Designing an antibody Fv against a heavy-metal-associated domain

An arginine projects from a helix of the target, a heavy-metal-associated domain-containing protein, just beyond a pair of cysteines and two lysines. The starting antibody Fv meets it with tyrosines and a glutamate.

Target sequence: MSEITLNVKGMKCGGCKKRVEDALVSLPGVSSVKIDLKKGEVQVAYDETSTGPEQIRKKIGEAGYQVA

Starting Fv: VH: QVQLQQSGAELVRAGSSVKMSCKASGYTFTDYYMNWVKQRPGQGLEWIGYIYPRSDLSSYNEKFKGKTTLTVDRSSSTAYMQLRSLTSEDAAVYFCAREVFIKSDDDYVDLWSWGQGTTLTVSS VL: DIQMTQTTSSLSASLGDRVTISCRASQDIDKFLNWYQQKPDGTVKLLIYYASSLKSGVPSRFSGSGSGTDYSLTISNLEHEDIATYFCQQLESGSMTFGGGTKLEIK

The two are predicted to dock like this:
């Protein structure tokens, strides 16, 4: 299990949080997603054998948000 | 100006399926989430789910999982909602609504622009 | 889900009156609340966003206020065109929910 914290632009409300959460929980290997809307931070716990930081960043982009 | 033109009224037999459309114009279709809302006579509005046209990312209100499928055709800027296994409980007006998130000063703005609605009647 | 409650389902008032429509959330929604007007013909339009910001083109006799769990829409100087049903919507949670609506009639 690994953990990464990403800075994500444009994530300003509960609806935005859900969209990022929905995208990331659909990615195999993700076990938890924690989002701090004030800081614009997304903390992801994941199985390194199933996914990684590049796939996580790509998935956030597919939801329409930009990783800083 | 944003316009969401929904397909015409439907009369459909119980047990079958229906697919209704929402054609978007006046903006870049793939940039914004599309929501769907149900309104039964004498009842409030229920959020059904959304779809993001750029990536087909979708999410559903748990109440509508299994009943509803949301899709898009990016080439025609059209969102679709399919309802399956129709019952009298599905008879309602259904709206599509484009959702925009904009930062404005210290406020965060979430604006919905609504289609005109599609009336679904279910016959036995 | 966050429950949105509009305890007044219908309201009768006179032309020129000031009315206030209330909306309560089951938890703090941090002003992520919109107000909509649904005319008798079924059309829906946004009046107020982020609890208190007036949508462009909406008459200034409409105003919104509130924070936390308690919100209200105030309509001053009622006119015939204000006959409609008014809904609040929370947008704090991604499973967005609406109040049950308050139908306004002019007597």
């Amino acid at each position: 299990m690994s953990e990464i914290t990403l800075n994500v632009k444009g994530m300003k409300c509960g609806g935005c949080k859900k969209r990022v959460e929905d995208a990331l929980v659909s990615l195999p290997g993700v076990s938890s997603v924690k989002i701090d809307l004030k800081k614009g931070e997304v903390q992801v716990a994941y199985d390194e054998t199933s996914t990684g930081p590049e796939q996580i960043r790509k998935k956030i982009g597919e939801a329409g948000y930009q990783v800083a | 100006q944003v316009q969401l033109q929904q397909s015409g009224a439907e009369l459909v037999r119980a047990g079958s399926s229906v697919k209704m459309s929402c054609k978007a114009s006046g903006y870049t279709f793939t940039d914004y989430y599309m929501n769907w809302v149900k309104q039964r006579p004498g009842q409030g509005l229920e959020w059904i789910g959304y779809i993001y046209p750029r990536s087909d990312l979708s999410s559903y209100n748990e109440k509508f999982k299994g009943k509803t499928t949301l899709t898009v055709d990016r080439s025609s800027s059209t969102a679709y909602m399919q309802l399956r296994s129709l019952t009298s409980e599905d008879a309602a007006v259904y709206f599509c609504a484009r959702e925009v998130f904009i930062k404005s000063d210290d406020d965060y703005v979430d604006l919905w622009s609504w289609g005109q609605g599609t009336t679904l009647t279910v016959s036995s | 889900d966050i429950q949105m409650t509009q305890t007044t389902s219908s309201l009768s008032a006179s032309l020129g009156d000031r009315v206030t429509i209330s909306c309560r959330a089951s938890q703090d929604i941090d002003k992520f609340l919109n107000w909509y007007q649904q005319k008798p013909d079924g059309t829906v339009k946004l009046l107020i966003y982020y609890a208190s910001s007036l949508k462009s083109g909406v008459p200034s006799r409409f105003s919104g206020s509130g924070s936390g769990t308690d919100y209200s829409l105030t309509i001053s100087n009622l006119e015939h065109e204000d006959i409609a049903t008014y809904f609040c919507q929370q947008l704090e949670s991604g499973s967005m929910t609406f109040g049950g609506g308050t139908k306004l009639e002019i007597k």

Binder residues are marked HC (heavy chain) or LC (light chain) and numbered sequentially along each chain; unmarked residues are the target's. All structures, and all effects on binding, are computed predictions rather than measurements.

At the start, HC Tyr33 and HC Tyr50 lie against Arg19, which forms a salt bridge with HC Glu99. CDR-H2 reaches Asp22 and Glu62, while the light chain meets Cys13 and Gly14. Each round alters the incumbent, the best design so far, and its changes carry forward only if they improve on it.

1. LC Met96Tyr brings a large predicted gain. The methionine in CDR-L3 only grazes Arg19, whereas the tyrosine rests against Gly15 and Lys18. A broad ring probably suits the surface offered by a glycine and a lysine's hydrocarbon stem. The variant becomes the incumbent.

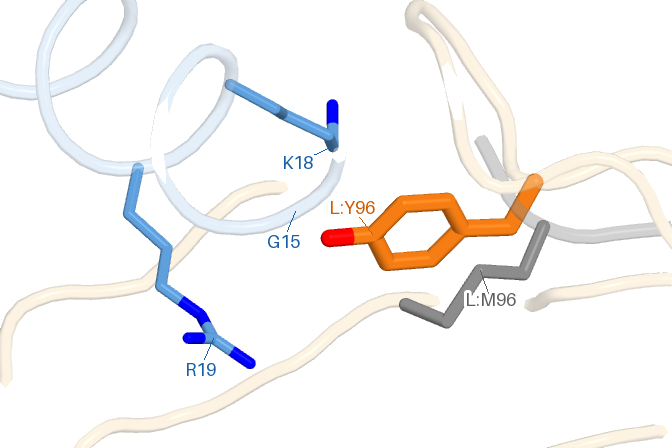
LC Met96Tyr beside Gly15, Lys18 and Arg19, with the old side chain gray, the new one orange and target residues blue. These views use one predicted model apiece and draw its polar contacts as dashes; the text goes by what most predictions agree on, which may be fewer bonds.

2. HC Glu99Gln, LC Phe32Tyr and LC Leu91Thr give a predicted loss. Neutral glutamine reduces the Arg19 salt bridge to a hydrogen bond. LC residue 32 leaves Cys13 and Leu37, LC residue 91 loses its backbone bond to Gly15, and LC Tyr96 loses its packing. Any of the changes could be responsible.

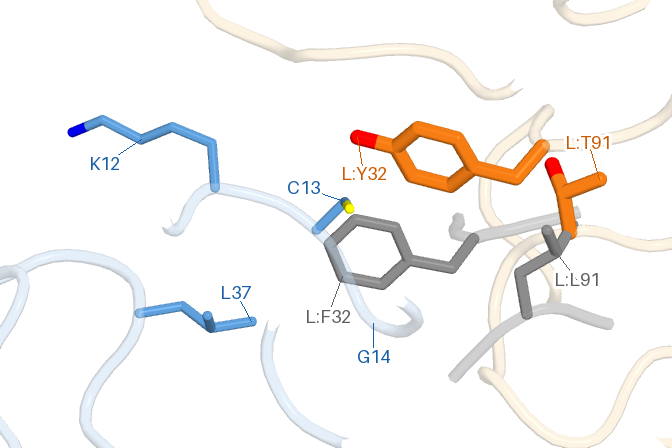
LC Phe32Tyr and LC Leu91Thr with Lys12, Cys13, Gly14 and Leu37.

3. HC Asp31Glu, LC Glu92Ala and LC Ser95Pro yield a predicted gain, and all are kept. The contacts do not explain it: HC residue 31 has no stable partner in either form, the alanine gives up a salt bridge to Lys17, and the proline merely brushes Lys18. Proline may stiffen CDR-L3, but its effect is not isolated.

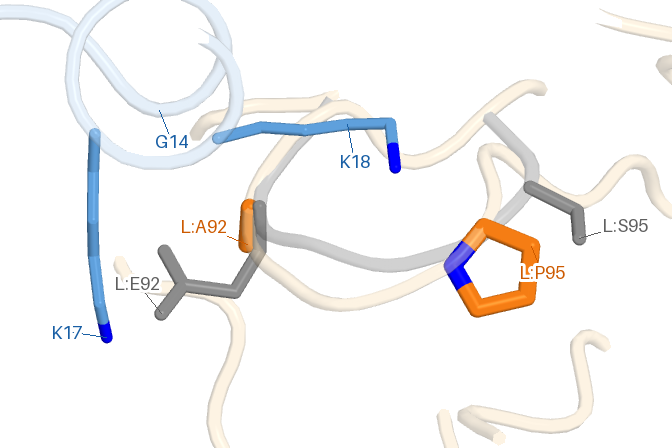
LC Glu92Ala and LC Ser95Pro near Gly14, Lys17 and Lys18.

4. With HC Tyr33Met, HC Arg54Tyr and HC Ser55Gln, the result is a large predicted loss. In the incumbent, HC Tyr33 of CDR-H1 leans on Arg19 and hydrogen-bonds to the Ala63 backbone, HC Ser55 bonds to the Glu62 backbone, and HC Arg54 skims Gly64. The variant cannot be placed reliably, so its contacts are unknown.

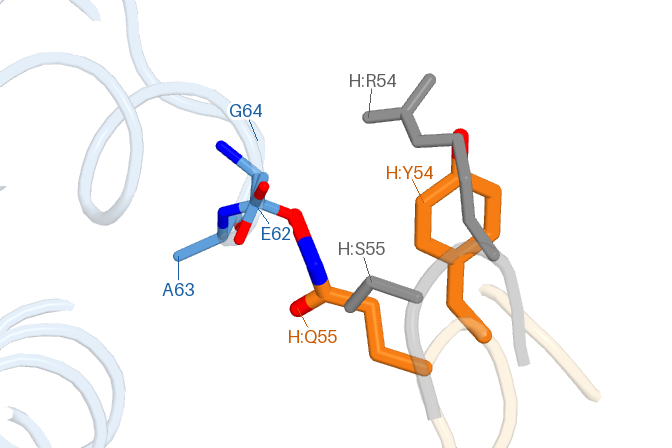
HC Ser55Gln and HC Arg54Tyr alongside Glu62, Ala63 and Gly64.

5. LC Tyr96His causes a large predicted loss. Histidine still meets Lys18 but no longer covers Gly15. Hydrogen bonds from HC Asp110 to Gly15 and from LC Gly94 to Lys18 also disappear, suggesting that the larger tyrosine ring helps seat its neighbours.

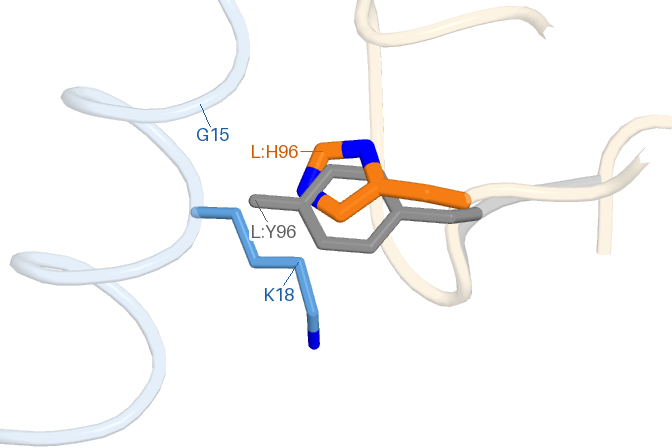
LC Tyr96His with Gly15 and Lys18.

6. HC Tyr52Phe, HC Ser55Asp and HC Leu57Pro together produce a large predicted loss. The original CDR-H2 residues cover Ala23 and Glu62 through Gly64; the variant has no dependable pose. Aspartate might be repelled by Glu62, or proline might distort the loop.

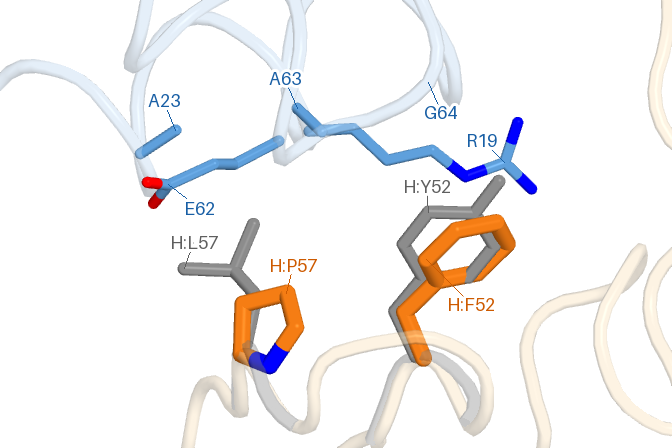
HC Tyr52Phe and HC Leu57Pro, overlaid on the earlier pose, near Arg19, Ala23, Glu62 and Ala63.

7. For HC Glu31Asp, LC Ala92Lys and LC Tyr96Met, the prediction is a large loss. The binding arrangement becomes uncertain. Removing the ring from Gly15 and Lys18 undoes round 1 and is a likely cause, though placing a lysine near Lys17 could add charge repulsion.

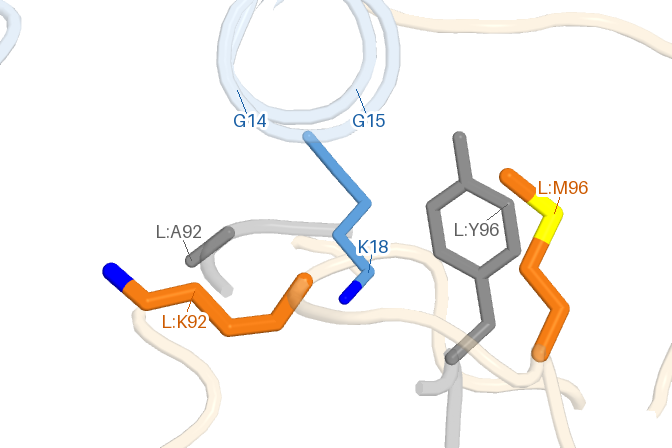
LC Tyr96Met and LC Ala92Lys beside Gly14, Gly15 and Lys18.

8. HC Ser55His leaves predicted binding about level, and the incumbent stays. Histidine lies against Glu62 without the serine's hydrogen bond to its backbone, while HC Leu57 moves from Ala23 to Glu62. That hydrogen bond appears dispensable, or else the new packing offsets it.

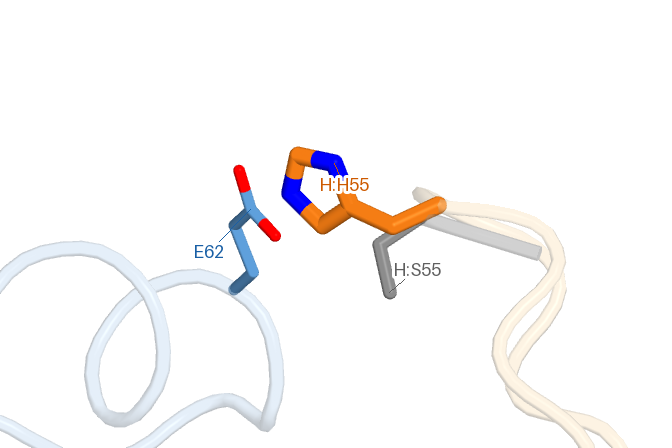
HC Ser55His next to Glu62.

9. HC Tyr108Gly, HC Asp110Asn and LC Phe32Tyr lead to a predicted loss. In CDR-H3, HC Asp110 touches Cys13, bonds to the Gly15 backbone and pairs with Arg19; uncharged asparagine scarcely reaches them. The glycine trades packing on Gly10 and Lys12 for a backbone bond to Lys12, and LC Tyr32 loses Leu37. The missing charge is a plausible but unseparated cause.

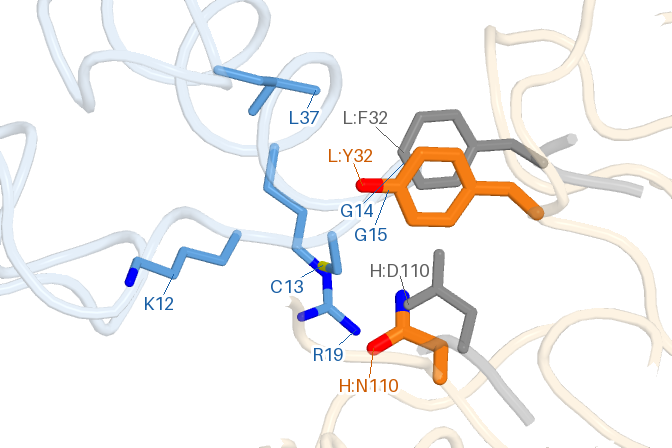
LC Phe32Tyr and HC Asp110Asn among Cys13, Gly15, Arg19 and Leu37.

10. HC Tyr52Asn, HC Ser104Pro and LC Ala92Glu give a predicted gain, and all enter the incumbent. Asparagine replaces ring packing along Glu62 through Gly64 with a hydrogen bond to the Glu62 backbone. The glutamate restores the Lys17 salt bridge, and the proline makes no lasting contact. HC Tyr50 and HC Ser59 gain hydrogen bonds to Lys18, while HC Tyr33 and HC Ser55 lose theirs to Ala63 and Glu62.

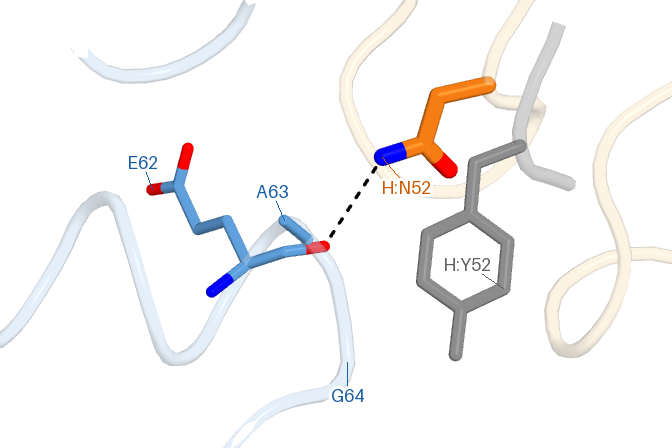
HC Tyr52Asn with Glu62, Ala63 and Gly64.

11. Combining HC Ser55Arg, HC Ser59Arg and HC Asp110Glu brings a large predicted loss. The pose shifts: HC Arg55 meets Ser26, HC Arg59 pairs with Glu21 instead of bonding to Lys18 and Asp22, and HC Glu110 pairs with Lys18 instead of Arg19. HC Tyr50 also leaves Arg19. The new salt bridges apparently cannot make up for the arrangement they displace.

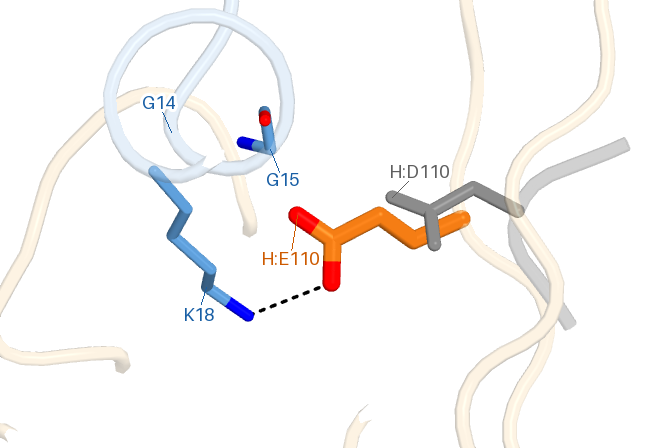
HC Asp110Glu near Gly14, Gly15 and Lys18, with the old binder overlaid on the new pose.

12. LC Gly94Glu results in a large predicted loss. The glycine makes only glancing contact with Lys18, yet its replacement leaves no trustworthy pose. This part of CDR-L3 may need glycine's small size or backbone freedom, or an acid may sit poorly near Asp22.

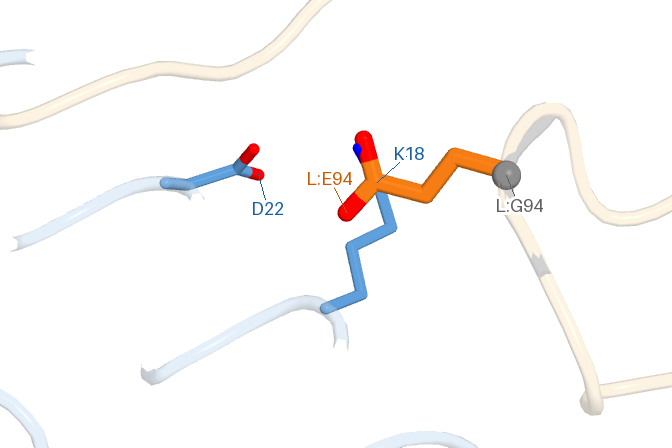
LC Gly94Glu, overlaid on the earlier pose, beside Lys18 and Asp22.

13. HC Asn52Tyr registers a predicted loss. The ring returns to Glu62 through Gly64, and the earlier hydrogen bonds there re-form, but HC Tyr50 and HC Ser59 lose their bonds to Lys18 and HC Leu57 leaves Asp22. This reversal isolates one change from round 10: asparagine is favored here, perhaps because it lets CDR-H2 settle against the Lys18 helix.

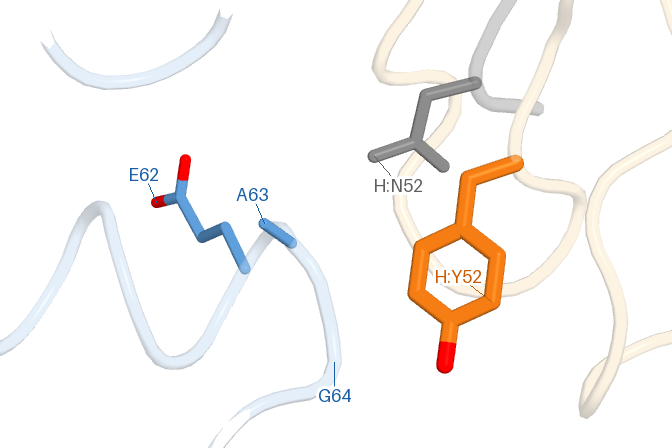
HC Asn52Tyr alongside Glu62, Ala63 and Gly64.

14. From HC Phe101Ile, LC Glu92Ala and LC Tyr96Pro comes a large predicted loss. Isoleucine reaches Cys16, Arg19 and Tyr65, where the incumbent's phenylalanine has no stable contact. However, alanine forfeits the Lys17 salt bridge and proline the Lys18 packing. Since LC Ala92 is tolerated in round 3, the missing tyrosine is the stronger suspect.

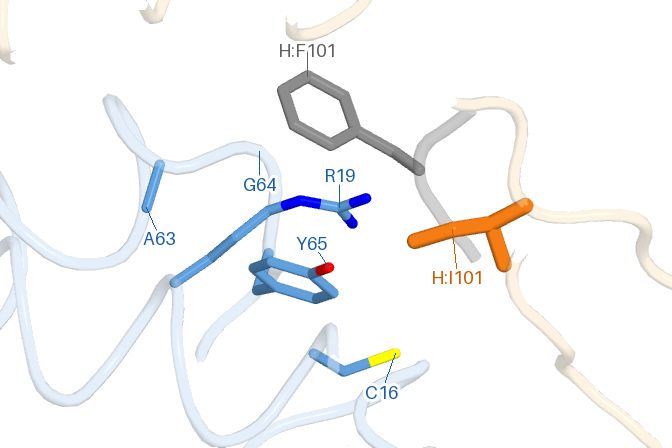
HC Phe101Ile with Cys16, Arg19 and Tyr65.

15. HC Arg54Pro, HC Ser59Tyr and HC Glu99Leu incur a large predicted loss. The replaced residues respectively touch Glu62, hydrogen-bond to Lys18 and Asp22, and pair with Arg19. No convincing pose emerges, so crowding by tyrosine and the removal of an acid beside Arg19 remain possible explanations.

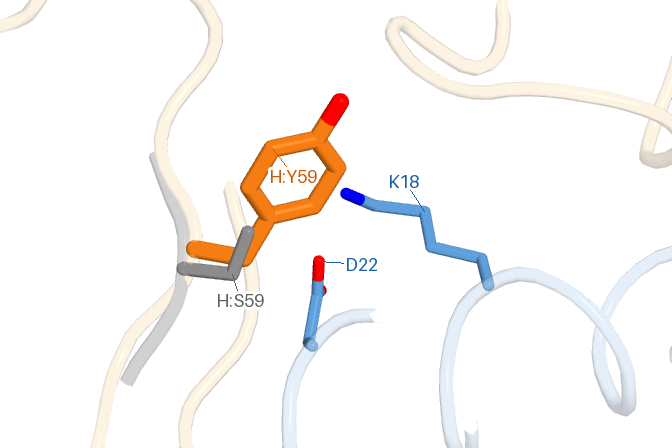
HC Ser59Tyr, overlaid on the earlier pose, near Lys18 and Asp22.

16. LC Lys31Asn, LC Gly94Asp and LC Tyr96Pro amount to a large predicted loss. The Fv's placement is unresolved. LC Lys31 has no regular partner to lose, but the other changes echo rounds 12 and 5, putting an acid in the glycine's place and taking the tyrosine off Lys18.

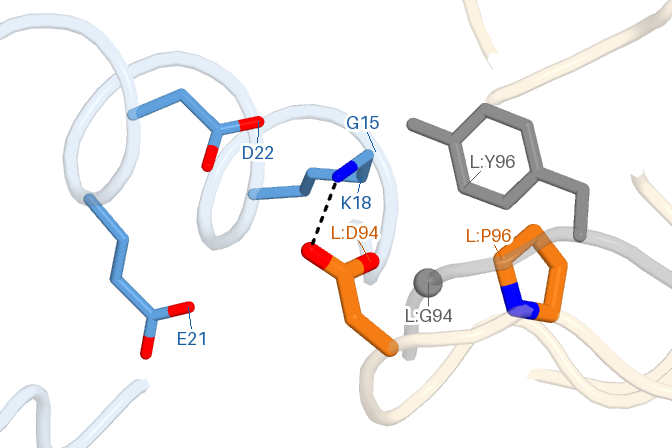
LC Gly94Asp and LC Tyr96Pro with Gly15, Lys18, Glu21 and Asp22.

17. LC Tyr96Arg gives a large predicted loss. The ring that lies on Lys18 is gone, and the complex cannot be modelled with confidence. A positive charge probably fits poorly beside Lys18 and Arg19, although the other replacements suggest that losing tyrosine is costly in itself.

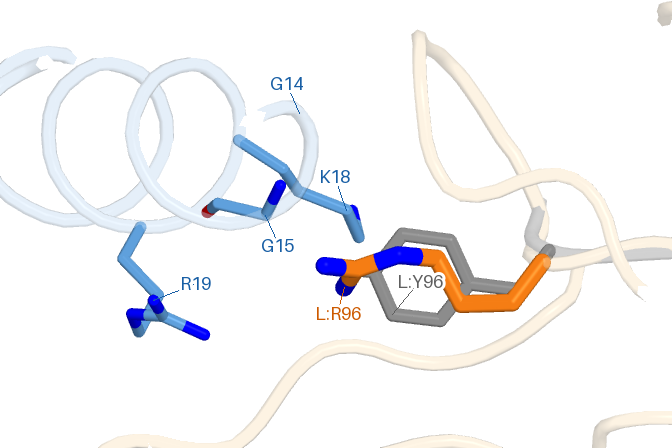
LC Tyr96Arg, overlaid on the earlier pose, beside Gly14, Gly15, Lys18 and Arg19.

The best design is the incumbent from round 10, with a confidently modelled interface and a large predicted gain over the start. It carries HC Asp31Glu, HC Tyr52Asn, HC Ser104Pro, LC Ser95Pro and LC Met96Tyr, while LC residue 92 is back to its original glutamate.

Final Fv: VH: QVQLQQSGAELVRAGSSVKMSCKASGYTFTEYYMNWVKQRPGQGLEWIGYINPRSDLSSYNEKFKGKTTLTVDRSSSTAYMQLRSLTSEDAAVYFCAREVFIKPDDDYVDLWSWGQGTTLTVSS VL: DIQMTQTTSSLSASLGDRVTISCRASQDIDKFLNWYQQKPDGTVKLLIYYASSLKSGVPSRFSGSGSGTDYSLTISNLEHEDIATYFCQQLESGPYTFGGGTKLEIK

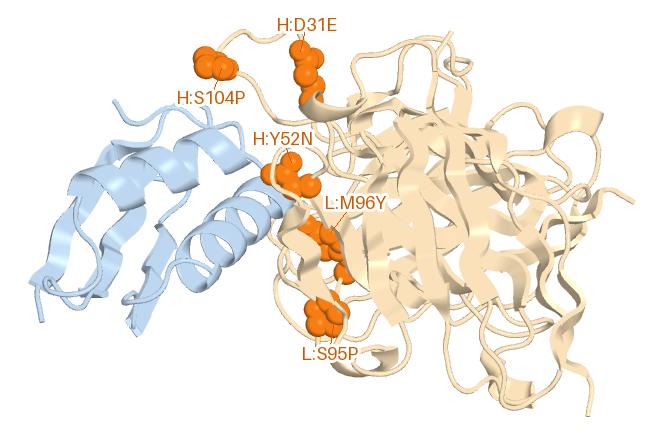
The whole final complex, with the target pale blue, the binder pale orange and side chains that differ from the start as orange spheres.

The predictions favor a binder that surrounds the target's basic helix with aromatic rings and well-placed acids. The clearest preferences, each tested alone, are LC Tyr96 against Lys18, glycine over glutamate at LC position 94, and asparagine over tyrosine at HC position 52, by the Glu62 backbone. HC position 55 accepts serine or histidine where that pair is compared.

Other preferences rest on modelled contacts and combined changes. Arg19 takes the acids HC Glu99 and HC Asp110 and the rings of HC Tyr33 and HC Tyr50. Small, polar HC Ser59 bridges Lys18 and Asp22, and nonpolar LC Phe32 covers Cys13, Gly14 and Leu37. LC Glu92 pairs with Lys17, though that bridge appears optional.

The predictions argue against replacing LC Tyr96 or putting an acid at LC position 94. More tentatively, they disfavor neutralizing the partners of Arg19, adding a hydroxyl to LC Phe32, or placing a bulky side chain at HC position 59.